The binder covered a largely hydrophobic patch of β-strands and adjoining loops, with charged residues to one side, on a bacterial DUF6916 domain-containing protein. It was an antibody Fv. All structures were modeled rather than measured, so every effect on binding is a prediction.

Target sequence: MLEKVEKAMFEPHLGELFQLGSDDAALLQVKLVEVNSLGSKPQENELREPFSLVFKDEQEESLPQGIYALNHEKLGQLDIFLVPIGPAREDGFLYEAVFA

Starting Fv: VH: QVQLVQSGGEVKKPGASVKVSCKASGYTFTQYFLSWVRQAPGQGLEWMGWILAVMGMTNYEQKFQGRVTMTTDTSTGTAYMELRSLTSDDTAVYYCARISLRRDRRRGSSALDVWGQGTTVTVSS VL: DIQLTQSPDSLAVSLGERATINCKSSQSILKEALGKDQLAWYQQKPGQPPKLLIYWASYRQSGVPDRFSGSGSGTDFTLTISSLQAEDVAVYYCQQYLNYRYTFGGGTKVDIK

This is the structural model for those sequences.
């Protein structure tokens, strides 16, 4: 079950490719380019440090904000809420997934 | 027309709880984060936290952690903020505000683009 | 935690004159991959909720008059009202949103001299 996803799971996979899809169909291949902390570790009874992942699509297509299936060969599949954040400084388009 | 309409003002005694509602219309409620911000009389704006409507995922400012609960009812497009163990320091106007969607270079990114009218909560003995 | 300091706390400006409001952040609020500073400006008139004016430090929200402009980068930001109108009497707030953890400046009250 993926509700206990933590920042440390993604850090080893910086620069690696992930697949975004819906209904078991891949829509887009994206590269993990940032893993960010969004605050300090939670107090007692809290399970995880809030974090975000930034993905880059090499094609300048835009997916609407919403829920997507994120797939990685080693991490498996999880549902994420993806926010399109704009064109990268260079080529590509950026998306961010927030885990709080 | 995108709108956020909040519940009416409330008077509470210290130690009570208050639950403020925020009814959204004119956009796809489940595709946005919603933020709660408060303003004490004569003071500035203070961010309390946000909720992602579709997943119920929340992120609270540390000051409110343990006292605040944010929820949504996606069937009615309504967000709720409950603040417990009230003191006179909690007297304020409470706002809900939508975190903007970014699709192109001209739209705001993560800024608060639509605000509710505010709900005055007064905590007095 | 990113702190925002606004200056001045208040100012009075003659109608038609320029008003300048400063906001300093305690650290960079640049979203590196995007190349945009994650700073917004809001106007709050008496008895009303805040209204978004500027995002990404310098981009005007739709419907905002062009006398409002934002500038700056890194840690130092400015809101300029090029020709103050009577309807611009308000409190102005800067706000950062870099890490989905929002902080506001203390506000700057603008009045007519």
């Amino acid at each position: 079950m993926l509700e206990k996803v933590e920042k440390a799971m993604f850090e080893p996979h910086l620069g690696e490719l992930f697949q975004l899809g819906s209904d078991d169909a891949a829509l887009l291949q994206v590269k993990l380019v940032e893993v960010n902390s969004l605050g300090s570790k939670p107090q007692e009874n809290e399970l995880r440090e809030p974090f975000s992942l930034v993905f880059k699509d090499e094609q300048e297509e835009s997916l609407p904000q919403g829920i997507y299936a994120l797939n990685h060969e080693k991490l498996g599949q999880l549902d994420i809420f993806l926010v399109p954040i704009g064109p990268a400084r260079e080529d590509g388009f950026l998306y961010e997934a927030v885990f709080a | 027309q995108v709108q956020l309409v909040q519940s009416g003002g409330e008077v509470k005694k210290p130690g009570a709880s208050v639950k403020v509602s925020c009814k959204a219309s004119g956009y796809t409620f489940t595709q946005y984060f919603l933020s709660w911000v408060r303003q004490a009389p004569g003071q500035g704006l203070e961010w309390m936290g946000w909720i992602l409507a579709v997943m119920g995922m929340t992120n609270y400012e540390q000051k409110f952690q343990g006292r605040v609960t944010m929820t949504t009812d996606t069937s009615t497009g309504t967000a709720y903020m409950e603040l417990r163990s009230l003191t006179s320091d909690d007297t304020a106007v409470y706002y809900c505000a939508r975190i903007s969607l970014r699709r192109d270079r001209r739209r705001g990114s993560s800024a608060l683009d639509v605000w509710g009218q505010g709900t005055t909560v007064t905590v007095s003995s | 935690d990113i702190q925002l300091t606004q200056s001045p706390d208040s100012l009075a400006v003659s109608l038609g004159e320029r008003a300048t409001i400063n906001c300093k952040s305690s650290q960079s609020i640049l979203k590196e991959a995007l190349g945009k500073d994650q700073l917004a400006w809001y106007q709050q008139k008496p008895g009303q909720p805040p209204k978004l004016l500027i995002y990404w430090a310098s981009y005007r929200q739709s419907g905002v008059p062009d006398r409002f402009s934002g500038s700056g980068s890194g840690t130092d930001f400015t809101l300029t009202i090029s020709s103050l109108q009577a309807e611009d009497v308000a409190v102005y707030y800067c706000q950062q949103y870099l890490n989905y953890r929002y902080t506001f400046g203390g506000g700057t009250k603008v009045d007519i001299k």

H: and L: mark the binder's heavy and light chains, each numbered sequentially rather than by an antibody scheme; target residues have no prefix. At the start, CDR-H1 and CDR-H2 covered I67, F81 and V98 through A100, while the light chain reached L38, R89, L94 and E96. Each candidate was made from, and compared with, the parent sequence, meaning the best design up to that point.

## Candidate 1: L:Y100W

L:Y100, in CDR-L3, lay against the strand residues E96 and V98 and hydrogen-bonded to E96. Against the target, L:Y100W made for a better predicted binder and entered the parent sequence. Tryptophan kept those contacts and also reached V83. Its larger ring probably covered more hydrophobic surface while still offering a donor to the glutamate.

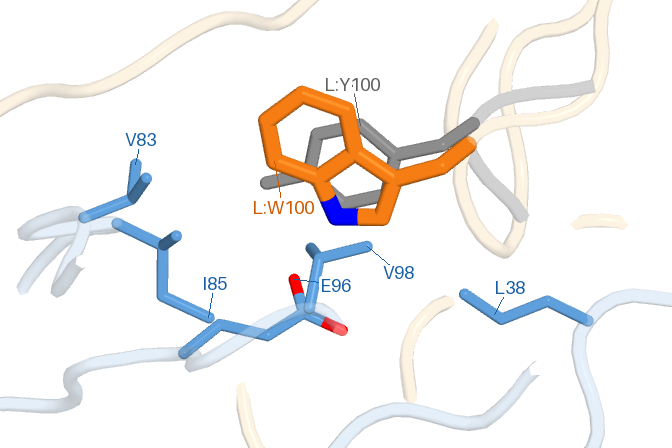
L:Y100W with V83, E96 and V98, showing the old side chain in gray, the new one in orange and target residues in blue. Dashes in these pictures mark polar contacts in a single prediction; only those that persist from model to model count as bonds in the text.

## Candidate 2: H:R105P and H:G108S

In CDR-H3, H:R105 only grazed E60 and F93, and H:G108 only grazed P84 and I85. The predicted effect of H:R105P and H:G108S on binding was about neutral, and the parent sequence stood. Proline rested on P84, but serine made only glancing contact with V83 through I85, apparently too little to matter.

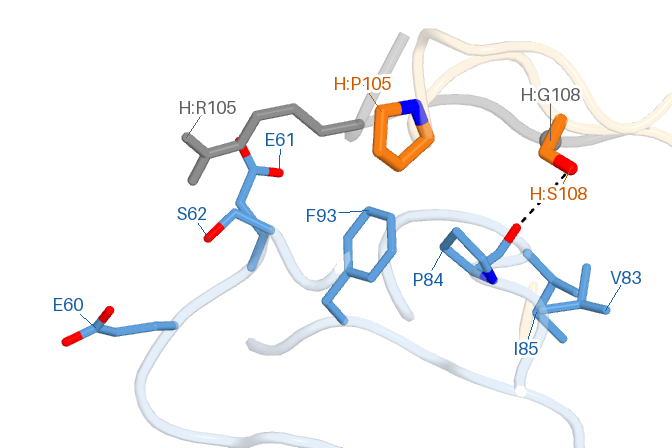
H:R105P and H:G108S with E60, V83, P84, I85 and F93.

## Candidate 3: L:R101P

L:R101, in CDR-L3, lightly brushed the loop residues L38 and G39. With L:R101P introduced, predicted affinity fell sharply, and the mutation was dropped. The Fv could no longer be placed reliably on the target. Such light contacts hardly explained the loss; proline, which restricts the backbone and lacks an amide hydrogen, may have distorted the loop carrying L:W100.

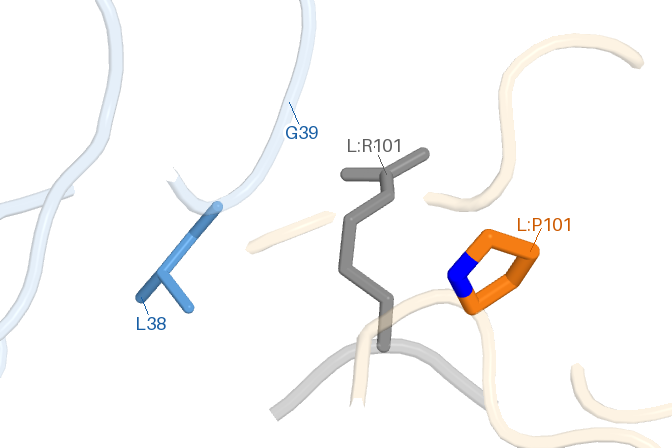
L:R101P with L38 and G39.

## Candidate 4: H:T58V

H:T58, in CDR-H2, made only marginal contact with A100. The H:T58V variant was predicted to bind much as before and was not kept. Valine was just as marginal, and nearby contacts were both gained and lost. Swapping a hydroxyl for a methyl probably mattered little at the rim.

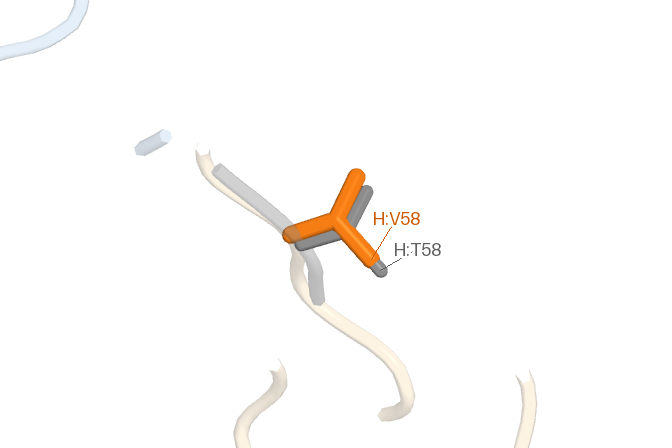
H:T58V, with no target residue close enough to be drawn.

## Candidate 5: H:Q31V and H:R105M

H:Q31, in CDR-H1, hydrogen-bonded to Q65 through its own backbone, while H:R105 skimmed E60 and F93. In the variant with H:Q31V and H:R105M, predicted recognition was intact but no better, so neither was retained. Valine preserved the bond, which needed no particular side chain, and added contact with F81; methionine met P87. Losses elsewhere, at I67 and L38, may have offset these gains.

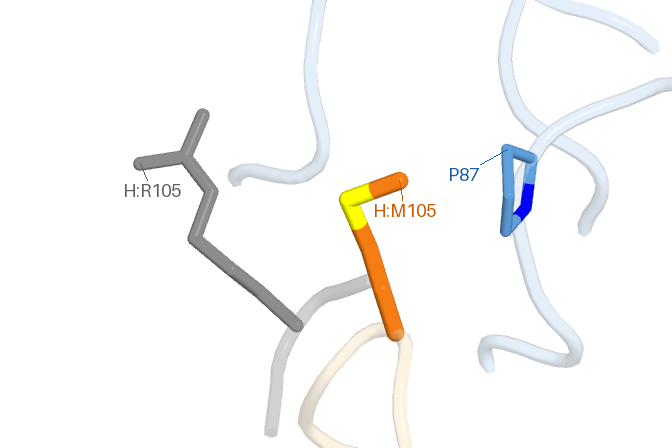
H:R105M with P87, the old binder laid onto the new pose.

## Candidate 6: H:F33P and L:N99Y

H:F33, in CDR-H1, sat against F81 and V83, and L:N99, in CDR-L3, against L38. Together, H:F33P and L:N99Y made for a far worse predicted binder and were discarded. Tyrosine touched both N36 and L38, but proline had no lasting target contact, and L:W100 lost V83. Removing an aromatic ring from the hydrophobic patch was the likelier cause, although neither mutation was tested alone.

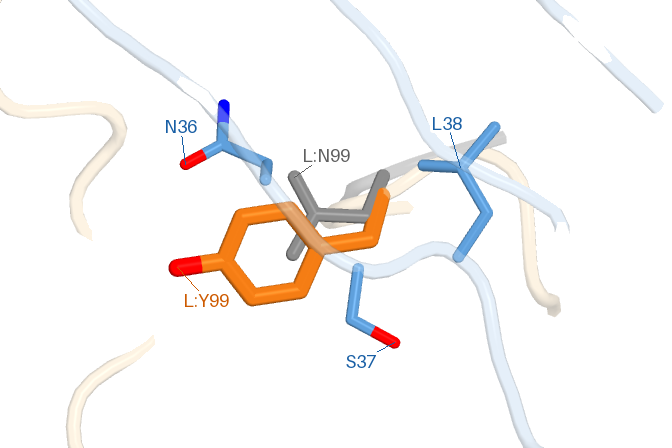
L:N99Y with N36, S37 and L38.

## Candidate 7: H:R105H and L:A33R

H:R105 lay loosely by E60 and F93. L:A33, in CDR-L1, touched L94 and used its backbone to hydrogen-bond to E34 and the R89 backbone. The computed effect of H:R105H and L:A33R was roughly neutral, leaving the parent sequence unchanged. Histidine only brushed P87. Arginine kept the R89 bond, engaged V33 and formed a salt bridge with E34, but the L94 contact and the L:K31 salt bridge to E96 disappeared. One charge pair seemed to have been traded for another.

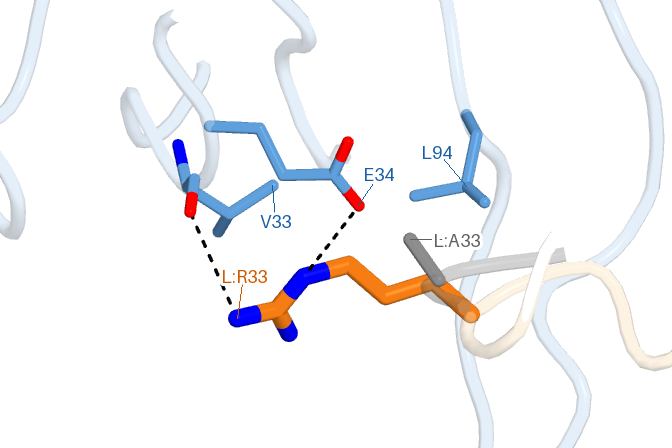
L:A33R with V33, E34 and L94.

## Candidate 8: H:L101Y and L:W100Y

H:L101, in CDR-H3, contacted Q65 and V83, while L:W100 covered V83, E96 and V98 and hydrogen-bonded to E96. With H:L101Y and the reversion L:W100Y introduced, predicted affinity held about steady, and neither was adopted. H:Y101 lay on Q65 and P84, and L:Y100 kept E96 and V98 without the hydrogen bond. Both lost V83. New hydrogen bonds elsewhere, to S62, Q65 and R89, may have compensated for giving up the tryptophan.

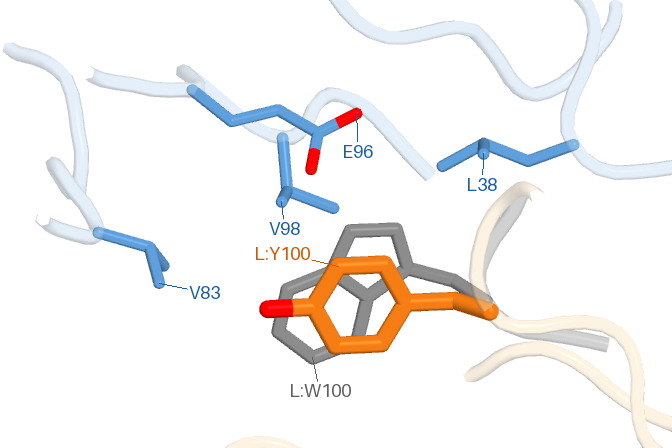
L:W100Y with L38, V83, E96 and V98.

## Candidate 9: H:R102G and H:G108S

In the parent sequence, H:R102 of CDR-H3 had no persistent target contact, and H:G108 just skimmed P84 and I85. Once H:R102G and H:G108S were in place, the Fv was predicted to bind more tightly, and both were carried forward. Glycine only brushed Q65, but serine hydrogen-bonded to the P84 backbone and lay against I85. Serine had shown neither that bond nor a gain in candidate 2, so its context probably mattered: glycine may have let the loop settle against the strand.

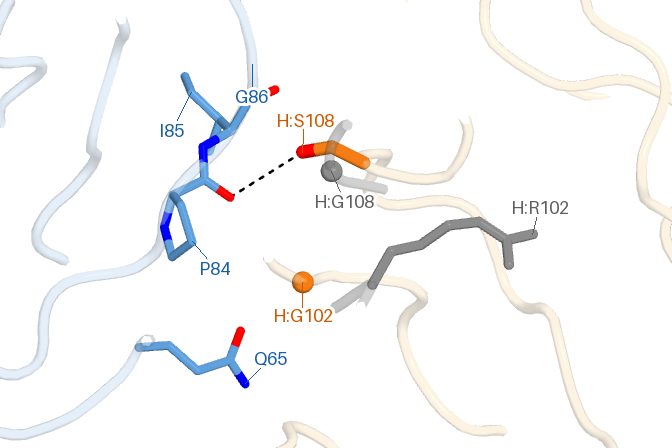
H:R102G and H:G108S with Q65, P84, I85 and G86.

## Candidate 10: L:E32I and L:L34Q

In CDR-L1, L:E32 formed a salt bridge with R89, and L:L34 rested on G86 and L94. In the variant with L:E32I and L:L34Q, predicted recognition was essentially unchanged, and the pair was set aside. Isoleucine made only faint contact with E34 and R89, while glutamine kept L94 and hydrogen-bonded to the I85 backbone. Either the salt bridge was worth little or the new bond made up for it.

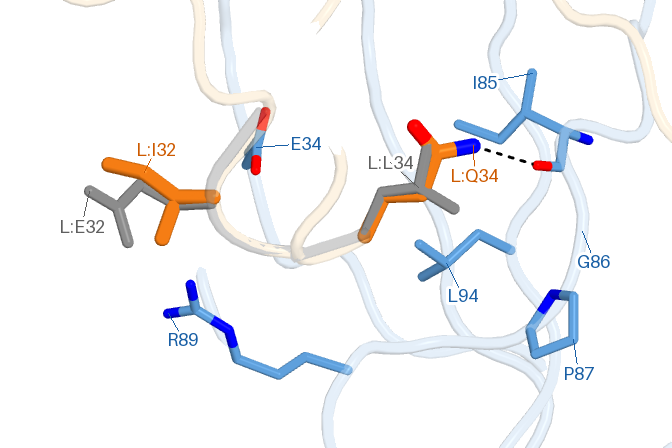
L:E32I and L:L34Q with E34, I85, R89 and L94.

## Candidate 11: L:A33G and L:L34F

L:A33 made backbone hydrogen bonds to E34 and R89 and touched L94, while L:L34 covered G86 and L94. L:A33G with L:L34F made for a practically unchanged predicted binder, so the parent sequence stayed. Glycine retained only the R89 bond, and phenylalanine lay along I85, G86 and P87. Coverage seemed to have shifted away from L94 without a net benefit.

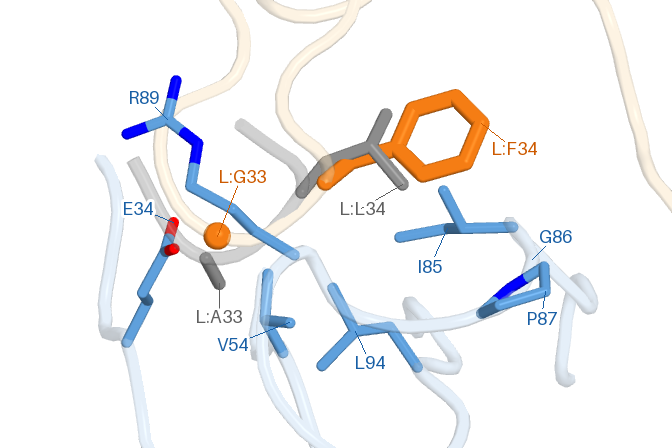
L:A33G and L:L34F with E34, I85, G86, P87, R89 and L94.

## Candidate 12: H:L52R and L:L34Y

H:L52, in CDR-H2, sat on F81, and L:L34 on G86 and L94. The predicted effect of H:L52R and L:L34Y on binding was a large reduction, and both were rejected. Modeling gave no dependable arrangement of the complex. Since L:34 had accepted glutamine and phenylalanine in other pairs, suspicion fell on placing a charged arginine against hydrophobic F81, though the tyrosine could not be cleared.

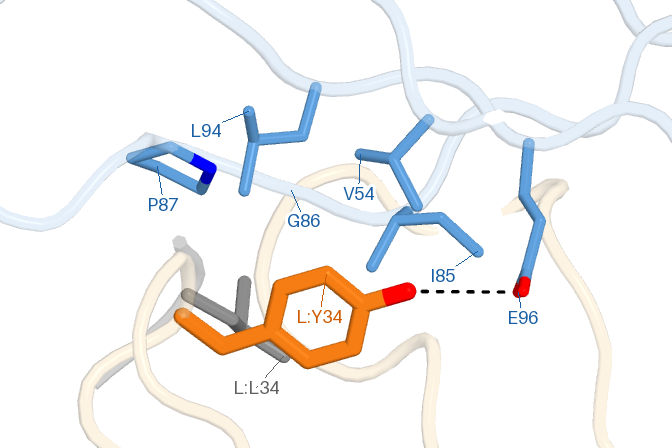
L:L34Y with I85, G86, P87, L94 and E96.

## Candidate 13: H:S110L and L:Q38L

Neither H:S110, in CDR-H3, nor L:Q38, in CDR-L1, touched the target consistently. With H:S110L and L:Q38L introduced, predicted affinity rose, and both joined the parent sequence. H:L110 settled on I85, and H:S108 gained a backbone-to-backbone hydrogen bond with that residue. Burying more of I85 was a plausible reason. L:L38 stayed out of contact, but an indirect contribution remained possible.

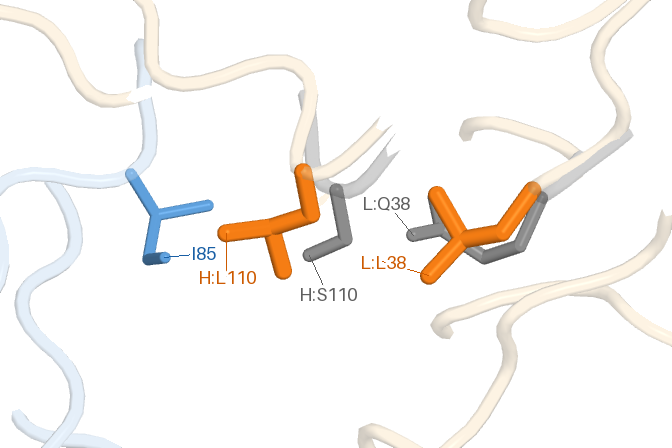
H:S110L and L:Q38L with I85.

## Candidate 14: H:M57Y

H:M57, in CDR-H2, lay across V98, F99 and A100 at the target's C-terminus. The H:M57Y variant was expected to bind about as before and was not taken forward. Tyrosine covered the same residues, suggesting that a ring could stand in for methionine's long side chain.

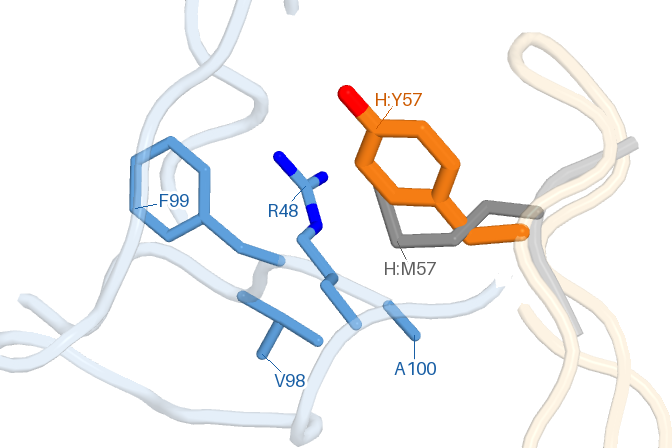
H:M57Y with R48, V98, F99 and A100.

## Candidate 15: H:L52I and H:M57I

H:L52 contacted F81, and H:M57 spanned V98 through A100. In the variant with H:L52I and H:M57I, predicted recognition was poorer, and the parent sequence was retained. H:I52 still met F81, but H:I57 touched only A100. The shorter, β-branched side chain probably lacked the reach of methionine or tyrosine, although H:L52I may also have contributed.

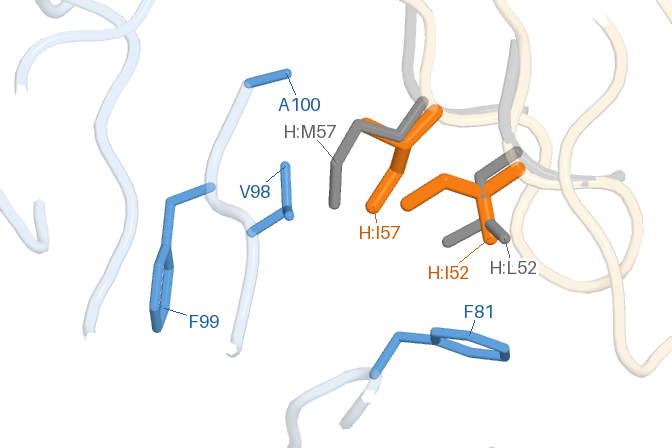
H:L52I and H:M57I with F81, V98, F99 and A100.

## The resulting design

Candidate 13 was the best overall, carrying L:Y100W, H:R102G, H:G108S, H:S110L and L:Q38L. It was predicted to bind far better than the starting Fv, with a confidently modeled interface.

Final Fv: VH: QVQLVQSGGEVKKPGASVKVSCKASGYTFTQYFLSWVRQAPGQGLEWMGWILAVMGMTNYEQKFQGRVTMTTDTSTGTAYMELRSLTSDDTAVYYCARISLGRDRRRSSLALDVWGQGTTVTVSS VL: DIQLTQSPDSLAVSLGERATINCKSSQSILKEALGKDLLAWYQQKPGQPPKLLIYWASYRQSGVPDRFSGSGSGTDFTLTISSLQAEDVAVYYCQQYLNWRYTFGGGTKVDIK

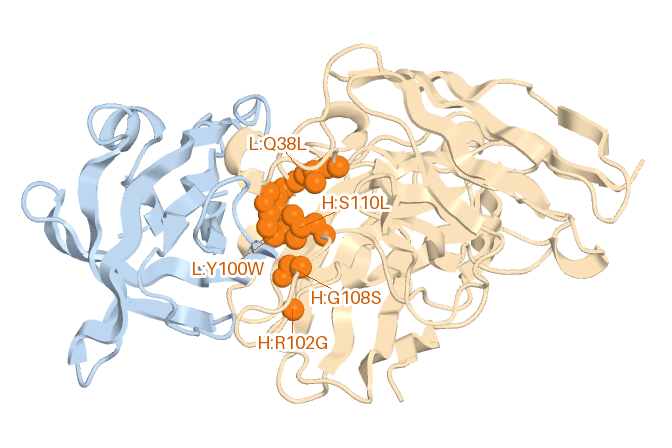
The final complex, with the target in pale blue, the binder in pale orange and side chains that differ from the start as orange spheres.

## What the target wanted

The predictions favored broad hydrophobic coverage of the strands: an aromatic H:F33 and aliphatic H:L52 and H:V54 around F81, a long or aromatic side chain at H:57 across V98 through A100, and tryptophan at L:100, spanning V83 and V98 while hydrogen-bonding to E96. Along P84 and I85, they favored a small hydrogen-bonding residue at H:108, accompanied by glycine at H:102, and a hydrophobic one at H:110, tested only alongside L:Q38L.

CDR-L1 supplied charge pairs, L:K31 with E34 and E96 and L:E32 with R89, but rearranging its contacts brought no predicted gain. Neither did the substitutions at H:31, H:58 or H:105. The clearest thing to avoid was proline at L:101. On the weaker evidence of paired mutations, the predictions also disfavored proline at H:33, arginine at H:52 and a short, branched side chain at H:57.